# Reshaping a nanobody against a Vibrionaceae carrier domain

Our target was a carrier domain-containing protein from Vibrionaceae. The surface covered by the binder was largely helical, with leucine, isoleucine and phenylalanine side chains lying alongside a serine and acidic residues. Every structure and binding change I describe was predicted by a computational model, and none was observed experimentally.

The target sequence: MFSVIVEIISKIKNDPSLIKIATPESHLIEDLNLDSLDIIDFLLELEVAFDLKFDFDKIDFSMMESIHALQAFIEQEKERSATA

The starting nanobody: EVQLLESGGGLVQPGGSLRLSCAASGRVFSLFNIGWFRQAPGKGREFVATISKNGGSTYYGDSVKGRFTISRDNSKNTAYLQMNSLRAEDTAVYYCAAALPFKGPITDEGNVDYWGQGTQVTVSS

Structure prediction before any mutation:
């Protein structure tokens, strides 16, 4: 999961060095420099990569505080999709 | 890409009411705090009202507090501005604004991510 997430970020930013720089503790906005337009594209790319449809009403953006937090959010969304 | 489309503007007499709508394209509307700004001829753009992405918080400019009400319906991807007790001073082009909540308050137009095209409101006898 981590490598898929970082590949998507690297693609959106057009910056392959992010694959080597990113860690589970990296803040997506502060450390990896996703701006507002990037974040919308990123969320939509995550839906495609993981075959999910996020409940955007419930997103509070705390999942952007680290890649670890984002992984936890994706696992929750996978579980929600499986029980729906 | 998010597109915002305002509607509901028009000509109304002083003391009248109008309801503006701001419709958003796509599934991402509920990610955004929504605001309304207005610009009168020859003036800068002025903050009018904002509503949080979940609808739990609203805030109004002093000149409209008590007269205007902002609301949203995320199931319809639409925000609304109910404008009551309209005055000549309310004459302006009204713009819908959308901002992700992490850049800062939408009351600062520099934090706005997307703007609508505007709808004209004219208050005249």
């Amino acid at each position: 999961m981590f490598s898929v997430i970082v590949e998507i970020i690297s693609k959106i930013k057009n910056d392959p060095s992010l694959i080597k720089i990113a860690t589970p503790e990296s803040h997506l906005i502060e450390d990896l420099n996703l701006d507002s337009l990037d974040i919308i594209d990123f969320l939509l790319e995550l839906e495609v990569a993981f075959d999910l449809k996020f409940d955007f009403d419930k997103i509070d953006f705390s999942m952007m505080e680290s890649i670890h937090a984002l992984q936890a959010f994706i696992e929750q969304e996978k579980e929600r999709s499986a029980t729906a | 890409e998010v597109q915002l489309l305002e509607s509901g503007g028009g000509l109304v007499q002083p003391g009248g009411s109008l309801r503006l709508s701001c419709a958003a394209s796509g599934r991402v509307f509920s990610l955004f705090n929504i605001g309304w700004f207005r610009q009168a001829p020859g003036k800068g753009r002025e903050f009018v009202a904002t509503i949080s992405k979940n609808g739990g918080s609203t805030y109004y400019g002093d000149s409209v507090k008590g007269r205007f009400t902002i609301s949203r319906d995320n199931s319809k991807n639409t925000a609304y501005l109910q404008m009551n007790s309209l005055r000549a001073e309310d004459t302006a082009v009204y713009y819908c604004a959308a901002a992700l909540p992490f850049k800062g308050p939408i009351t600062d137009e520099g934090n706005v991510d997307y703007w609508g095209q505007g709808t004209q409101v004219t208050v005249s006898s």

I number each chain sequentially, without an antibody scheme. The binder's first loop, CDR1, lay against target Ile40, Phe56, Ile59 and Phe61. CDR2 reached the target's backbone at Ile59, while CDR3 covered target Ile29, Ser36, Leu37, Ile39 and Phe61. A script chose the swaps, and each mutant was compared with the best design so far, the parent sequence.

## Leu31 to Phe, Phe32 to Leu

For phenylalanine in place of Leu31 and leucine in place of Phe32, the computed call was far worse. In CDR1, Leu31 had rested against target Phe56, Ile59 and Phe61, and Phe32 against target Ile40. The mutant could not be placed reliably. Both positions stayed hydrophobic, so shape probably mattered, though I could blame neither swap alone.

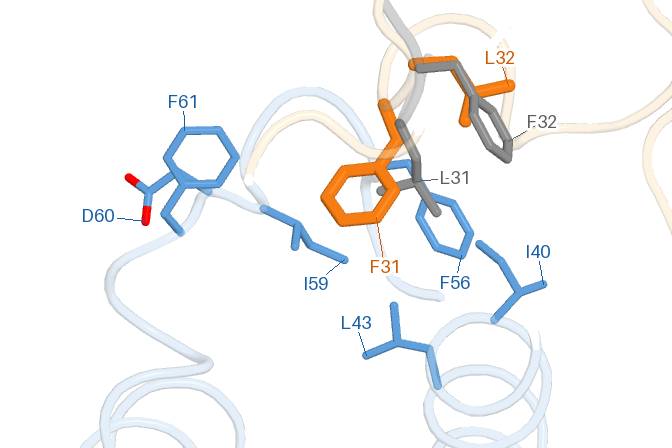
Phenylalanine in place of Leu31 and leucine in place of Phe32, old side chains gray and new ones orange, with target Ile40, Phe56, Ile59 and Phe61 in blue. Only one of the repeated predictions is pictured each time, with dashes for its possible hydrogen bonds; some don't hold up in repeat predictions, and the text doesn't count them.

## Tyr114 to Phe

Phenylalanine in place of Tyr114 was expected to raise affinity. This ring at the end of CDR3 shifted its contact from target Leu37 to Ile40, while binder Val28 left target Phe56. Shedding the hydroxyl plausibly suited such nonpolar neighbours. This mutant became the parent sequence.

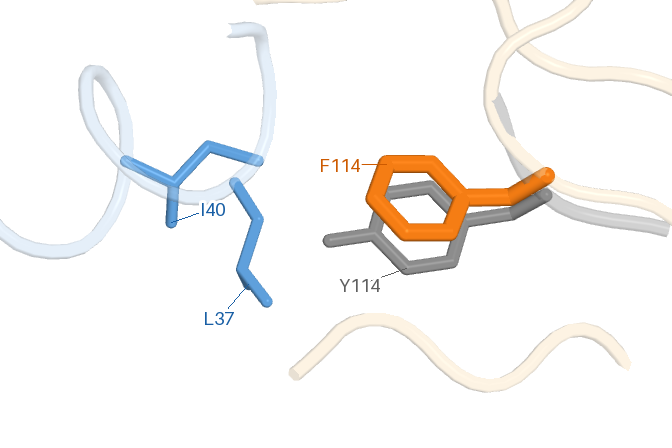
Phenylalanine in place of Tyr114, with target Leu37 and Ile40.

## Ser30 to Gly, Lys53 to Arg

With glycine in place of Ser30 and arginine in place of Lys53, predicted binding improved. Glycine gave up serine's hydrogen bonds to target Asp57 and only grazed the surface. In CDR2, arginine bonded to the backbone of target Phe56, Asp57 and Ile59, as lysine had. Binder Val28 regained target Phe56, and framework Asn74 met target Asp57. Perhaps the loops settled more comfortably, but the swaps could not be separated. Both were carried forward.

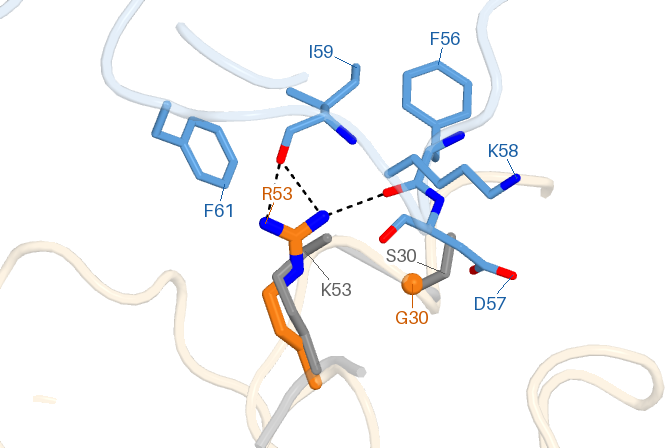
Arginine in place of Lys53 and glycine in place of Ser30, with target Phe56, Asp57 and Ile59.

## Gly30 to Asn

Asparagine in place of Gly30 was modelled as strongly affinity-reducing. It touched target Phe56 and hydrogen-bonded to Asp57, but binder Val28 lost Phe56, and binder Arg53 and Asn74 both lost their hold on Asp57. The new bond apparently came at its neighbours' expense, and glycine stayed.

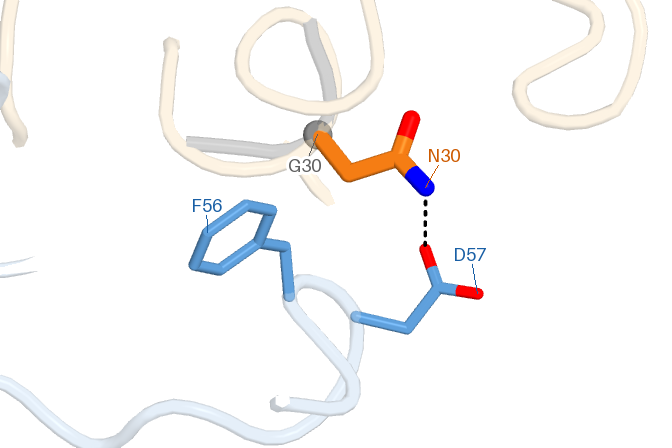
Asparagine in place of Gly30, with target Phe56 and Asp57.

## Lys103 to Phe

For phenylalanine in place of Lys103, the computed call was no real difference. This CDR3 lysine had merely brushed target Ser36, whereas the ring covered Ile29, Asp35, Ser36 and Ile39. However, binder Val28 lost target Ile40 and binder Leu31 lost target Ile59, which may have offset the gain. The swap was not kept.

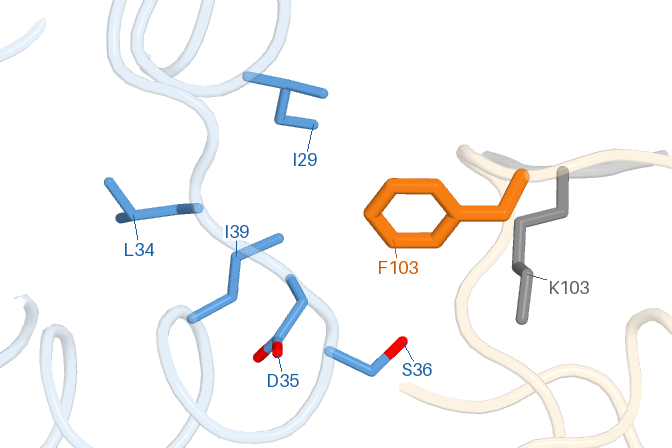
Phenylalanine in place of Lys103, with target Ile29, Asp35, Ser36 and Ile39.

## Leu31 to Val

Valine in place of Leu31 was expected to lower affinity. Leucine had reached target Leu43, Phe56, Ile59 and Phe61; valine held only the phenylalanines. It seemed too short to fill this hydrophobic site, so leucine remained.

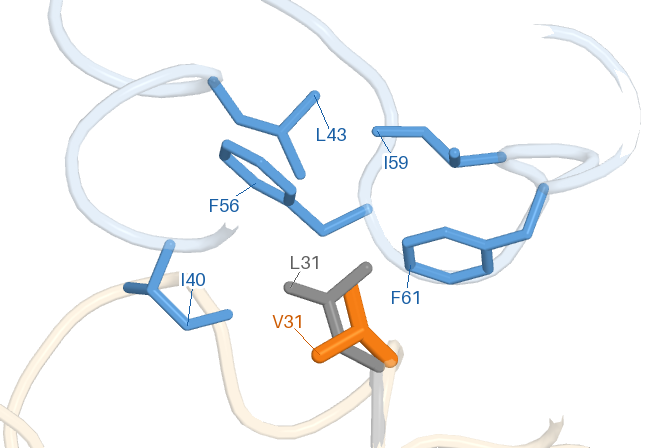
Valine in place of Leu31, with target Leu43, Phe56, Ile59 and Phe61.

## Arg27 to Trp, Asp113 to Asn

With tryptophan in place of Arg27 and asparagine in place of Asp113, predicted binding fell sharply. In CDR1, Arg27 had formed a salt bridge with target Glu47 and a hydrogen bond to the Phe54 backbone, despite the like charge of the target's own Lys53 nearby. In CDR3, Asp113 had bonded to target Ser36. Losing the salt bridge was a plausible cost, but with paired swaps and no dependable structure, the cause stayed open.

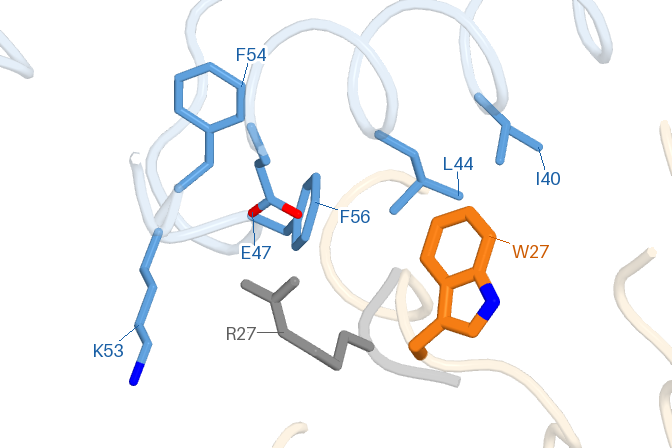
Tryptophan in place of Arg27, with target Glu47, Lys53, Phe54 and Phe56.

## Arg53 to Ser, Pro101 to Ala

Serine in place of Arg53, with alanine in place of Pro101, was modelled as roughly affinity-neutral. Serine lost arginine's bonds to the target backbone, while alanine preserved proline's contact with target Phe61. Elsewhere in CDR3, Leu100 gained target Phe61 and Lys103 bonded to target Ser36, possibly compensating. The parent sequence stood.

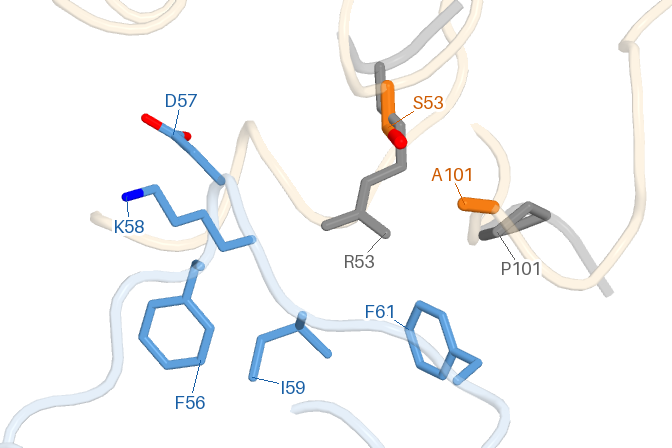
Serine in place of Arg53 and alanine in place of Pro101, with target Phe56, Asp57, Ile59 and Phe61.

## Val28 to Ile, Gly30 to His

For isoleucine in place of Val28 and histidine in place of Gly30, the computed call was worse. Isoleucine kept target Ile40 but traded Phe56 for Leu44. Histidine bonded to target Asp57, and binder Arg53 and Asn74 again lost that residue. The echo of asparagine suggested crowding at position 30, although isoleucine may have contributed.

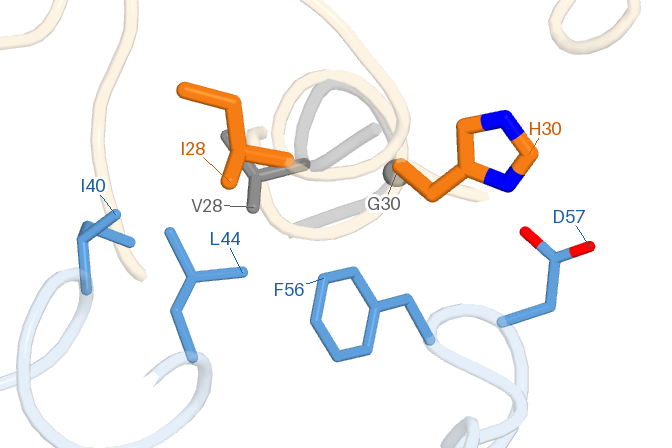
Isoleucine in place of Val28 and histidine in place of Gly30, with target Ile40, Leu44, Phe56 and Asp57.

## Leu31 to Gln

Glutamine in place of Leu31 was expected to lower affinity greatly. No trustworthy complex emerged, so I could only infer that a polar amide, which is costly to bury without hydrogen-bond partners, was ill suited to leucine's seat among target Leu43, Phe56, Ile59 and Phe61.

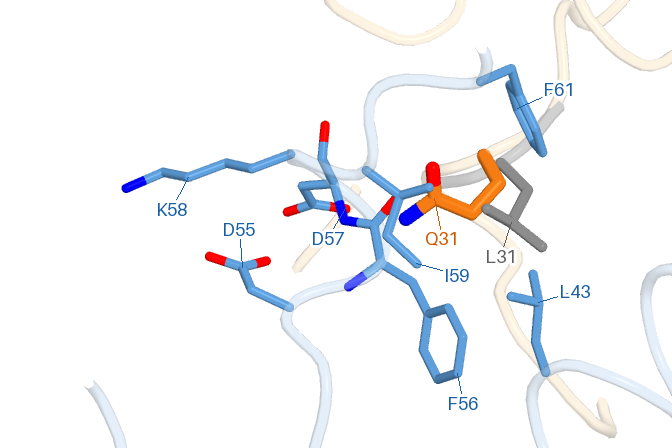
Glutamine in place of Leu31, laid onto the earlier design's pose, with target Leu43, Phe56, Ile59 and Phe61.

## Val28 to Leu, Asp113 to Glu

With leucine in place of Val28 and glutamate in place of Asp113, predicted binding declined. Leucine kept target Phe56 but lost Ile40, while glutamate preserved the bond to target Ser36. Binder Leu100 shifted from target Ile39 to Ile40, and binder Asn74 lost a bond to target Asp57. Both swaps conserved the chemistry, so added length may have disturbed the fit.

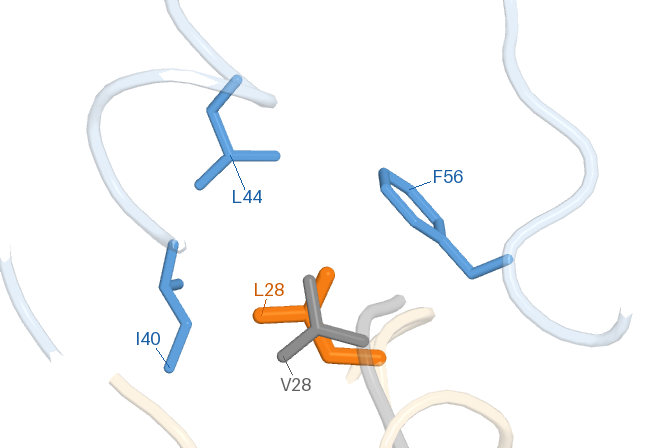
Leucine in place of Val28, with target Ile40, Leu44 and Phe56.

## Phe102 to Leu, Lys103 to Phe

Leucine in place of Phe102, with phenylalanine in place of Lys103, was modelled as affinity-enhancing. Leucine held target Ile29 and Phe61 but released Ile39. The new ring covered target Ile29, Asp35, Ser36 and Ile39, although binder Val28 lost target Ile40.

Recall that this ring alone had made little difference. A smaller neighbour may have let it sit better, though leucine was never tried by itself. Both swaps entered the parent sequence.

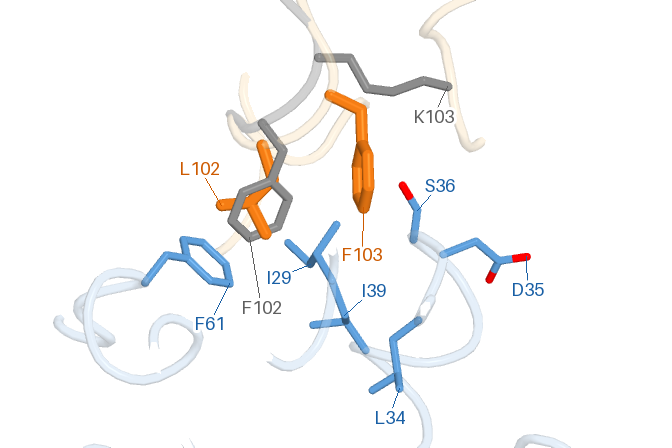
Leucine in place of Phe102 and phenylalanine in place of Lys103, with target Ile29, Asp35, Ser36, Ile39 and Phe61.

## Phe103 to Leu

For leucine in place of Phe103, the computed call was worse. Leucine made no lasting contact where the ring had spanned target Ile29, Asp35, Ser36 and Ile39, though binder Val28 recovered target Ile40. Hydrophobicity alone seemed insufficient here without a broad, flat face.

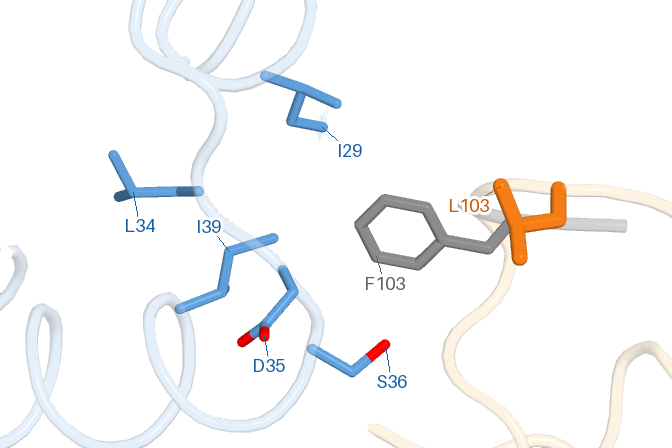
Leucine in place of Phe103, with target Ile29, Asp35, Ser36 and Ile39.

## Gly30 to Ser, Phe103 to Gly

Serine in place of Gly30, with glycine in place of Phe103, was expected to lower affinity steeply. Serine restored its bonds to target Asp57, but glycine left the ring's patch uncovered. Binder Leu31 also lost target Leu43, and binder Arg53 lost target Asp57 and Phe61. Either swap could have done harm.

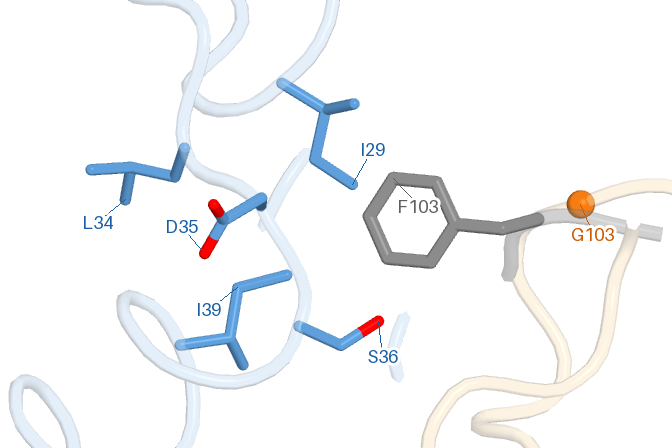
Glycine in place of Phe103, with target Ile29, Asp35, Ser36 and Ile39.

## Val28 to Thr, Leu100 to Ser

With threonine in place of Val28 and serine in place of Leu100, predicted binding was much reduced. Threonine kept target Phe56 and added Leu44. In CDR3, leucine had leaned on target Ser36 and Ile39, whereas serine scarcely reached Ser36, and binder Asp113 stopped packing there too. I suspected the lost hydrophobic cover, but both swaps added polarity and neither was isolated.

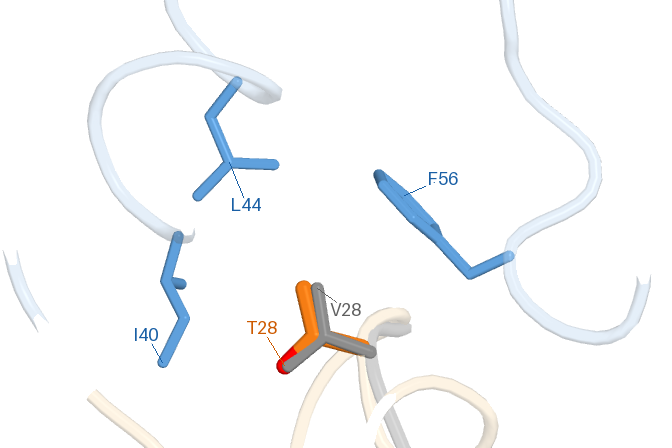
Threonine in place of Val28, with target Ile40, Leu44 and Phe56.

## Leu31 to Asp, Phe103 to Ala

Aspartate in place of Leu31, with alanine in place of Phe103, was modelled as severely affinity-reducing. There was no reliable complex to inspect. Presumably a charge was unwelcome beside target Phe56 and Ile59, and a methyl group could not replace the ring over target Ile29 and Ile39.

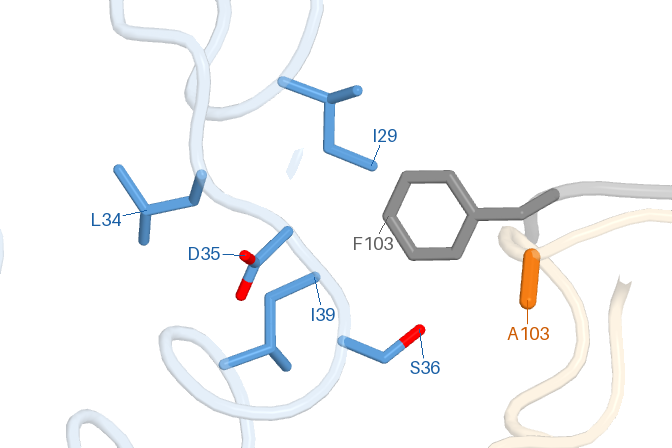
Alanine in place of Phe103, laid onto the earlier design's pose, with target Ile29, Asp35, Ser36 and Ile39.

## Arg53 to Ala, Phe103 to Met

For alanine in place of Arg53 and methionine in place of Phe103, the computed call was far worse. Neither newcomer held the target steadily, so arginine's backbone bonds and the ring's packing both vanished. A new backbone bond between binder Leu31 and target Phe56 did not rescue the mutant. Losing arginine had been tolerated earlier, which hinted at position 103, though in a different background.

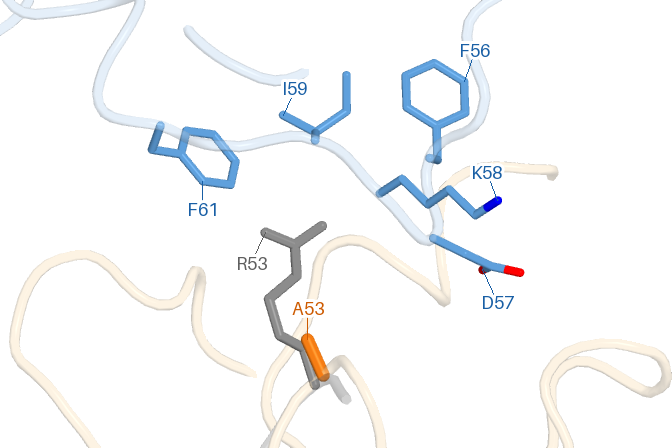
Alanine in place of Arg53, with target Phe56, Asp57, Ile59 and Phe61.

## What this target wanted from a binder

The best design was the mutant that introduced Leu102 and Phe103 together, having inherited Gly30, Arg53 and Phe114. It was predicted to bind far better than the starting nanobody, with a confidently modelled interface.

Its sequence: EVQLLESGGGLVQPGGSLRLSCAASGRVFGLFNIGWFRQAPGKGREFVATISRNGGSTYYGDSVKGRFTISRDNSKNTAYLQMNSLRAEDTAVYYCAAALPLFGPITDEGNVDFWGQGTQVTVSS

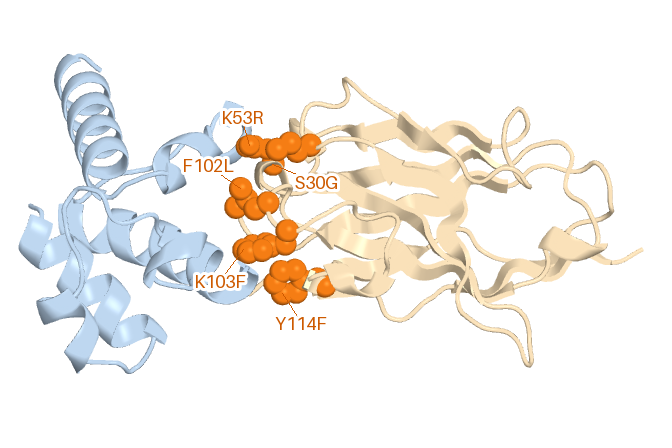
The whole final complex, target pale blue and binder pale orange, with side chains that differ from the start as orange spheres.

The predictions favored hydrophobic side chains of particular shapes: leucine at binder position 31, among target Leu43, Phe56, Ile59 and Phe61; phenylalanine at 103, paired with leucine at 102, over target Ile29 and Ile39; and phenylalanine at 114, beside target Leu37 and Ile40. They also favored glycine at 30, apparently leaving room around target Asp57.

Binder Val28 and Leu100 added packing, Arg27 paired with target Glu47, Asp113 bonded to target Ser36, and Arg53 held the target's backbone. These were changed only in paired swaps, so their individual worth remained less certain.

The predictions argued against shorter or polar residues at 31, giving up the ring at 103, and adding a side chain at 30, even one that made a new hydrogen bond.